The binder covered an exposed β-strand and the adjoining helical face of a bacterial ribbon-helix-helix protein of the CopG family. This 88-residue minibinder paired one strand with each edge of the target's strand and laid a helix across the largely hydrophobic surface beside it. All structures and outcomes here were computed, and none was measured.

Target sequence: MNADKVKVRLNFVVSPEVNEALETLAHKTGGTKTEVFRRAIALMEVVVDAKQQGKRIGIADKDQPLVTEIIGI

Starting binder: SSPLNITATFNMPEELVDGFLKKAKALELPDVTITRVQIGKNTVRITLTGSLFDVLAIVAIYRKEVEEDGDDDDDEINFKAKPKPASN

Predicted structure:
């Protein structure tokens, strides 16, 4: 039989500070620590891809051009 | 204890390991420790230790190597928090 899509299993051991931040973010977003972490990984995929294409990552106020580069990934 | 350190552990097919490591090392993250252990006929376990941002960047490469499309909802993510260090 063919193998179907491989299920990804990620195991993290986090510091107490990271765990507390995840709990706070889960509360603020009305979700779970798992959902917060999944979103963080997805964001990092965008960041890594952009940097590999020679792009920079920035932040802007609403309706403004990007003027502040995020450094240090 | 380091305030933002994490350890990530995941499995991947052996044939993908060299490509993964090449891409991970290209990020030039010298403070991340990467180890690998053969755990089956064609399966390697990867362990990353380092800062949160650095480890997550490498996890993102891993997901892209083993996931072609967005079935991210099927991913299993498990957490264990380190105990706080004993004081005095």
């Amino acid at each position: 039989m063919n193998a179907d899509k491989v299920k990804v299993r990620l195991n993290f051991v986090v510091s107490p500070e990271v765990n507390e931040a995840l709990e706070t973010l889960a509360h603020k977003t009305g979700g779970t620590k798992t959902e917060v972490f999944r979103r963080a990984i997805a964001l990092m995929e965008v960041v890594v891809d952009a940097k590999q294409q020679g792009k920079r990552i920035g932040i802007a106020d609403k309706d403004q051009p990007l003027v502040t580069e995020i450094i240090g990934i | 204890s380091s305030p933002l350190n994490i350890t990530a552990t995941f499995n991947m097919p052996e044939e993908l390991v060299d490509g993964f490591l090449k891409k991970a090392k290209a990020l030039e993250l010298p403070d991340v420790t990467i180890t690998r252990v053969q755990i089956g006929k064609n399966t390697v376990r990867i362990t990353l230790t380092g800062s949160l941002f650095d480890v997550l960047a490498i996890v993102a490469i891993y997901r892209k190597e083993v996931e072609e499309d967005g079935d991210d909802d099927d991913d299993e993510i498990n957490f264990k928090a380190k105990p706080k260090p004993a004081s005095n």

Each round changed the parent, the best binder so far, and was judged against it.

## Round 1: Phe79

Phenylalanine 79, on a binder strand against target Phe12, Leu22, Thr34 and Phe37, was changed to isoleucine. Predicted affinity rose, and this became the parent. Ile79 kept target Leu22 and Phe37 and exchanged the others for Val14 and Lys33. A smaller, β-branched side chain probably suited both the strand and this hydrophobic pocket.

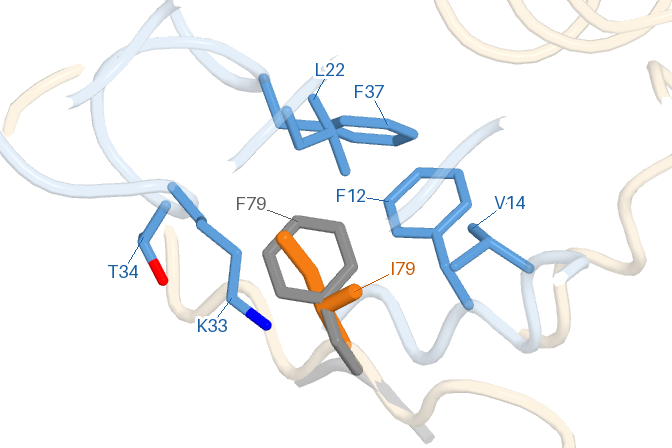
Phenylalanine 79 (gray) to isoleucine (orange), with target Phe12, Val14, Leu22, Lys33, Thr34 and Phe37 in blue. Throughout, dashed lines are the polar contacts of just the one model drawn; some don't hold up in repeat predictions, and the text doesn't count them.

## Round 2: Asp75 and Asn78

Aspartate 75 went to glutamine and asparagine 78 to methionine. The loop aspartate had touched target Val8 and Arg38, and the strand asparagine had hydrogen-bonded to target Asn11. The pair was predicted to be neutral and was dropped. Hydrogen bonds to Arg38 and Asn11 disappeared, but the backbone strand pairing survived, which may have mattered more.

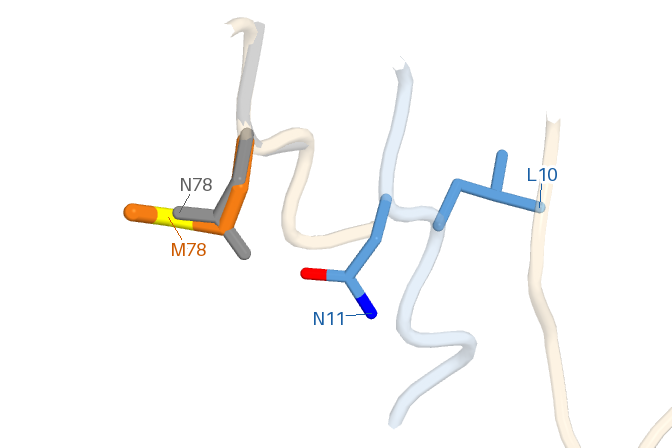
Asparagine 78 to methionine, beside target Leu10 and Asn11.

## Round 3: Ala8

Alanine 8, on the binder's first strand against target Phe12, was changed to leucine. The predicted loss was large, and the parent stayed. No reliable binding arrangement emerged, so I can only suspect that leucine was too bulky.

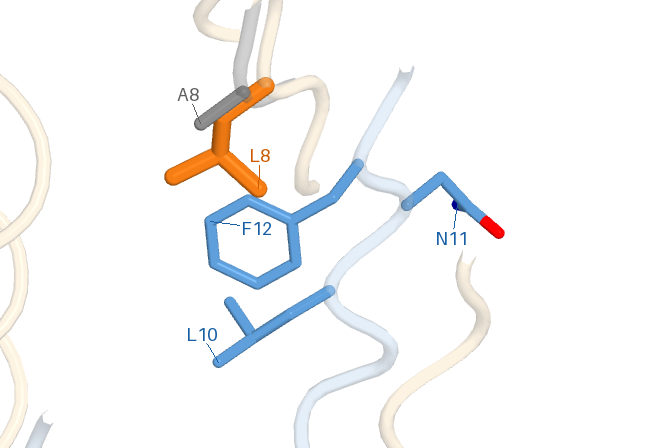
Alanine 8 to leucine, near target Leu10, Asn11 and Phe12.

## Round 4: Ile79 and Lys80

Isoleucine 79, in the pocket by target Leu22 and Phe37, returned to phenylalanine, and lysine 80, backbone-paired with target Phe12 and Val14, went to threonine. This design underperformed in silico and was discarded. Thr80 preserved the pairing, while Phe79 touched only target Phe12 and Thr34. Round 1 suggests the reversion was costly, although threonine may have contributed.

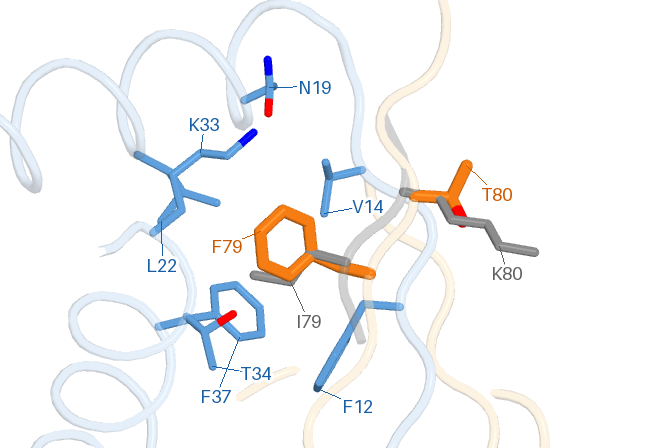
Isoleucine 79 to phenylalanine and lysine 80 to threonine, with target Phe12, Val14, Leu22 and Phe37.

## Round 5: Ala8

Alanine 8, resting on target Phe12, was changed to proline. Predicted affinity fell sharply, so alanine remained. Pro8 still touched Phe12, but binder Phe53 and Leu56 lost target Met44 and Phe12, respectively. Proline lacks an amide hydrogen and constrains the backbone, so it plausibly distorted the strand and nearby packing.

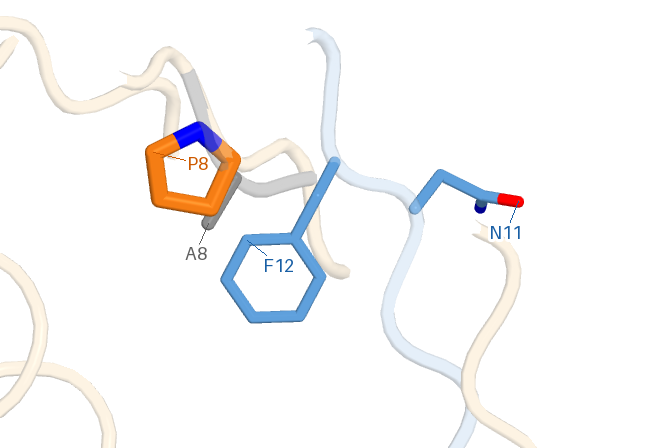
Alanine 8 to proline, beside target Asn11 and Phe12.

## Round 6: Tyr62 and Ile79

Tyrosine 62, on the interface helix against target Leu10, went to phenylalanine, as did isoleucine 79 in its pocket. The result was a poorer predicted binder and was not kept. Phe62 touched target Val8 and Leu10, while Phe79 again lost target Val14, Leu22 and Phe37. The reversion is the likelier cause, though position 62 was not changed alone.

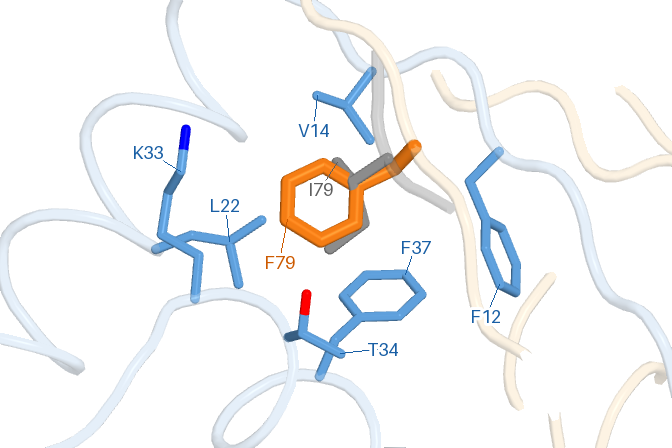
Isoleucine 79 to phenylalanine, among target Phe12, Val14, Leu22 and Phe37.

## Round 7: Arg63

Arginine 63, a helix residue salt-bridged to target Glu45, was changed to histidine. Predicted affinity held level, and the parent stood. His63 hydrogen-bonded to Glu45 and touched target Val8 and Ile41, perhaps compensating for the lost charge pair.

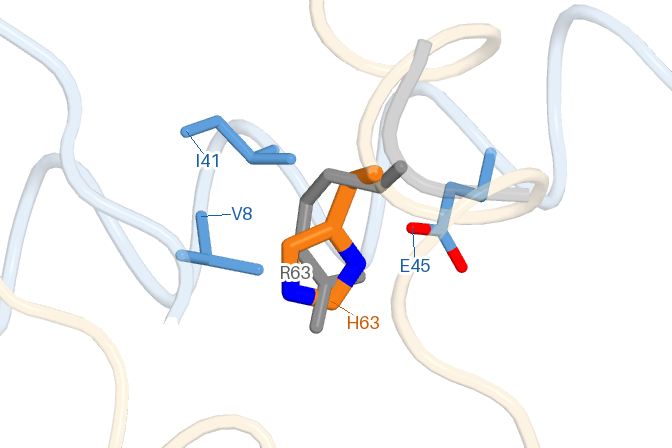
Arginine 63 to histidine, with target Val8, Ile41 and Glu45.

## Round 8: Glu67

Glutamate 67, a loop residue without a lasting target contact, was changed to lysine. This brought a predicted gain and a new parent. Lys67 found no stable partner either, although binder Leu27 now reached target Val48. The contacts do not clearly explain the gain.

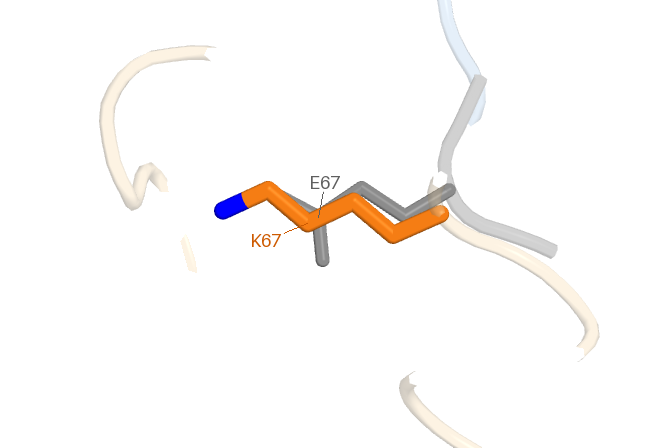
Glutamate 67 to lysine, with no target residue near enough to show.

## Round 9: Ile6 and Tyr62

Isoleucine 6, on the first strand against target Phe12, Val14 and Val18, went to phenylalanine, and tyrosine 62, against target Leu10, to valine. Together they were predicted to be strongly deleterious and were rejected. Phe6 traded target Phe12 for Phe37, Val62 made no persistent contact, and binder Asp75 let go of target Val8 and Arg38. Crowding at position 6 or a gap at 62 could be responsible.

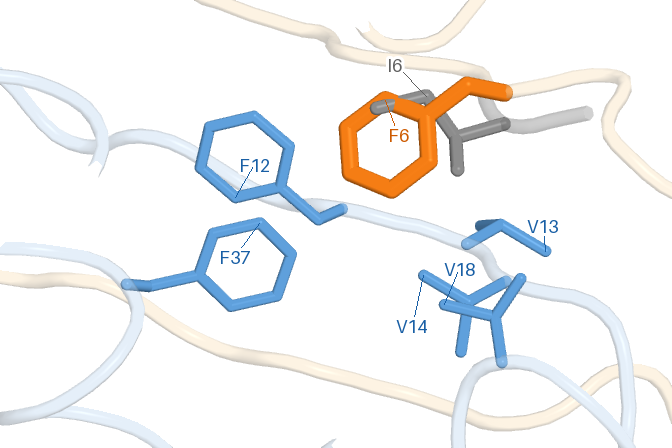
Isoleucine 6 to phenylalanine, near target Phe12, Val14, Val18 and Phe37.

## Round 10: Ile6 and Arg63

Isoleucine 6, on that same hydrophobic patch, went to glutamine, and arginine 63, now only grazing target Ile41 and Glu45, to lysine. The design outperformed the parent in silico and replaced it. Gln6 hydrogen-bonded to the backbone of target Ser15, Lys63 formed a salt bridge with Glu45, and binder Leu52 picked up target Val18. Either polar contact might have helped, but their effects cannot be separated.

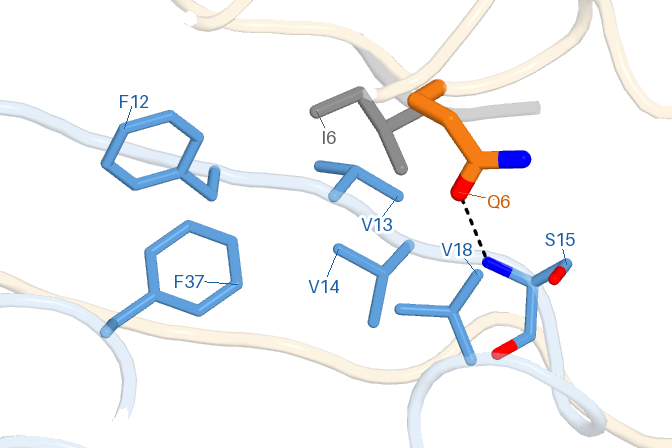
Isoleucine 6 to glutamine, with target Phe12, Val14, Ser15 and Val18.

## Round 11: Asp71

Aspartate 71, in a loop with no settled target partner, was changed to methionine. The change was predicted to be neutral and was left behind. Met71 also stayed unengaged. Binder Asp72 lost both a hydrogen bond to target Arg38 and a repulsive approach to target Glu45, effects that may have cancelled.

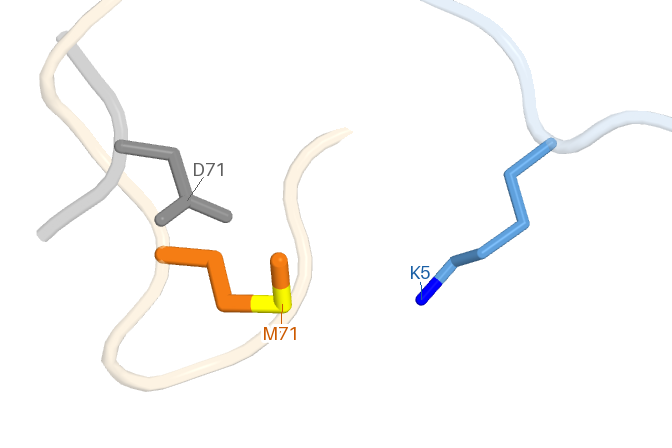
Aspartate 71 to methionine, with target Lys5.

## Round 12: Ala57 and Ile61

On the interface helix, alanine 57, touching target Met44, went to serine, and isoleucine 61, touching target Val48, to valine. With no clear predicted gain or loss, the parent stayed. Ser57 kept Met44 while Val61 only brushed Val48, suggesting some tolerance at this edge.

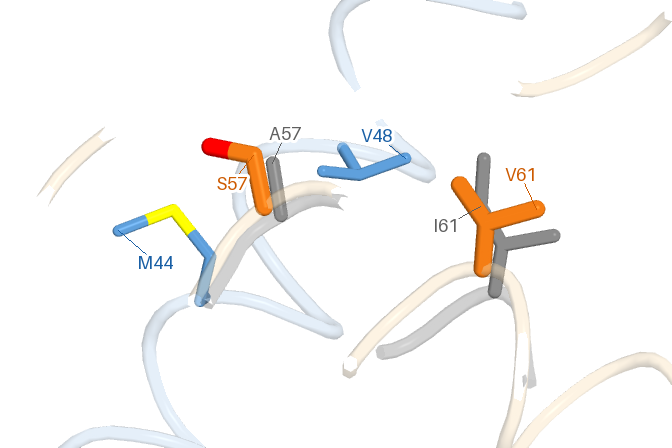
Alanine 57 to serine and isoleucine 61 to valine, facing target Met44 and Val48.

## Round 13: Ala57 and Asp73

Alanine 57, against target Met44, again went to serine, and aspartate 73, an unengaged loop residue, to valine. Predicted affinity barely moved, and neither was kept. Ser57 drew back from Met44, Val73 touched target Val8, and binder Asp74 backbone-paired with target Val6 and Val8. Losses elsewhere, including binder Asp72's bond to target Arg38, may have offset the additions.

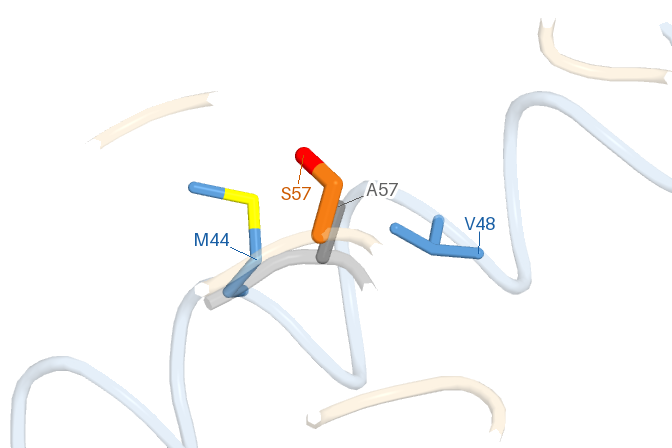
Alanine 57 to serine, near target Met44 and Val48.

## Round 14: Ala57

Alanine 57, beside target Met44, was changed to serine alone. It matched the parent in silico and was not adopted. Ser57 retained the contact, so either small side chain seemed acceptable.

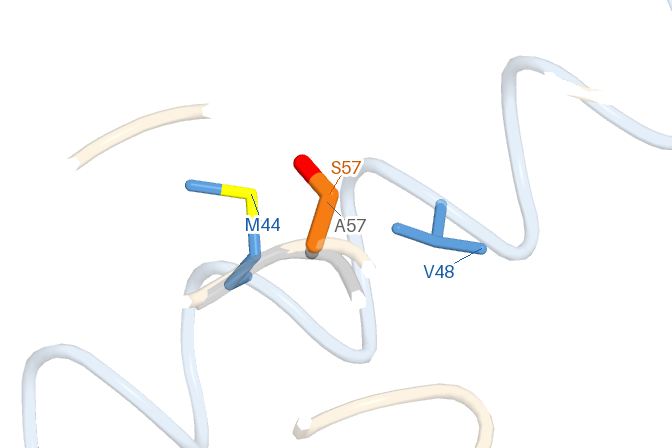
Alanine 57 to serine, opposite target Met44 and Val48.

## Round 15: Asp75

Aspartate 75, which touched target Val8 and bonded through its backbone to target Arg38, was changed to leucine. The predicted effect was neutral, leaving the parent in place. Leu75 kept both contacts and added target Leu10, but binder Pro13 and Val66 lost target Val6, possibly an even trade.

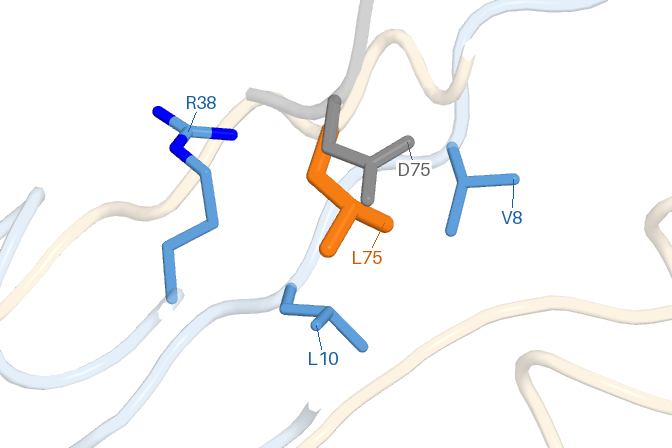
Aspartate 75 to leucine, with target Val8, Leu10 and Arg38.

## Round 16: Leu52

Leucine 52, on the interface helix against target Val18 and Phe37, was changed to tyrosine. This made a far poorer predicted binder, and leucine stayed. Tyr52 touched the same residues, so the contacts explain little, though its larger, polar-tipped ring may have fitted badly.

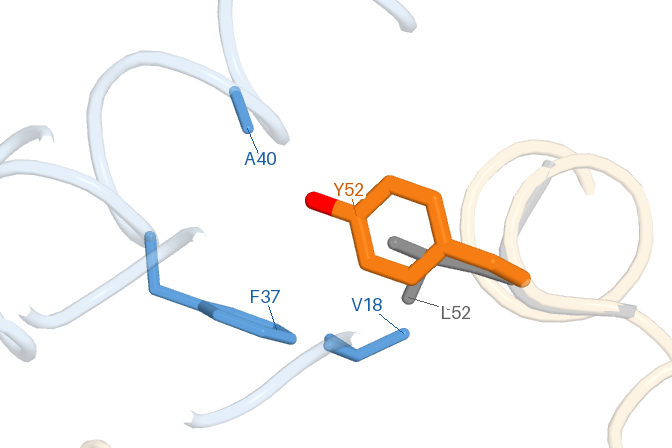
Leucine 52 to tyrosine, beside target Val18, Phe37 and Ala40.

## What the predictions favor

The best design came from round 10 and carried Gln6, Lys63, Lys67 and Ile79. It showed a large predicted gain over the start, with a confidently modelled interface.

Final binder: SSPLNQTATFNMPEELVDGFLKKAKALELPDVTITRVQIGKNTVRITLTGSLFDVLAIVAIYKKEVKEDGDDDDDEINIKAKPKPASN

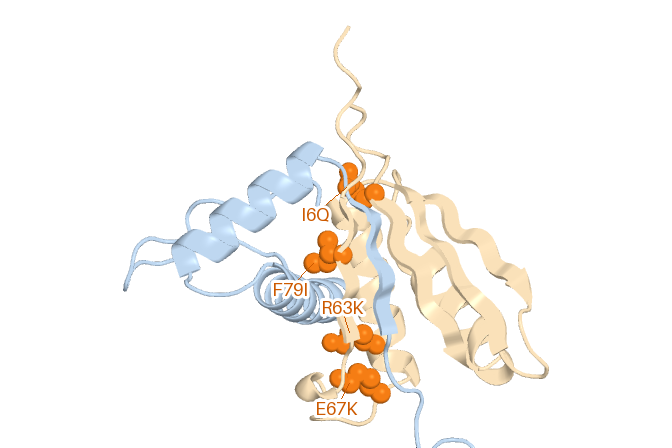
The final complex, with the target pale blue, the binder pale orange and the changed side chains as orange spheres.

The predictions favor a binder that pairs with both edges of the target's strand, through the backbone of binder positions 7 and 9 on one side and 76, 78, 80 and 82 on the other. Hydrophobic binder residues Leu52, Leu56, Val59, Ile77 and Ile79 cover the surface around target Phe12 and Phe37. Polar contacts border this core, with binder Gln6 reaching target Ser15, and binder Lys63 and Lys64 meeting target Glu45 and Asp49.

Within the binder, the models prefer a small alanine at 8, aliphatic side chains at 52 and 79, and lysine over glutamate at 67. They tolerate serine at 57 and the substitutions tried at loop positions 71, 73 and 75. They argue against leucine or proline at 8, tyrosine at 52, phenylalanine at 79, and phenylalanine at 6 combined with valine at 62.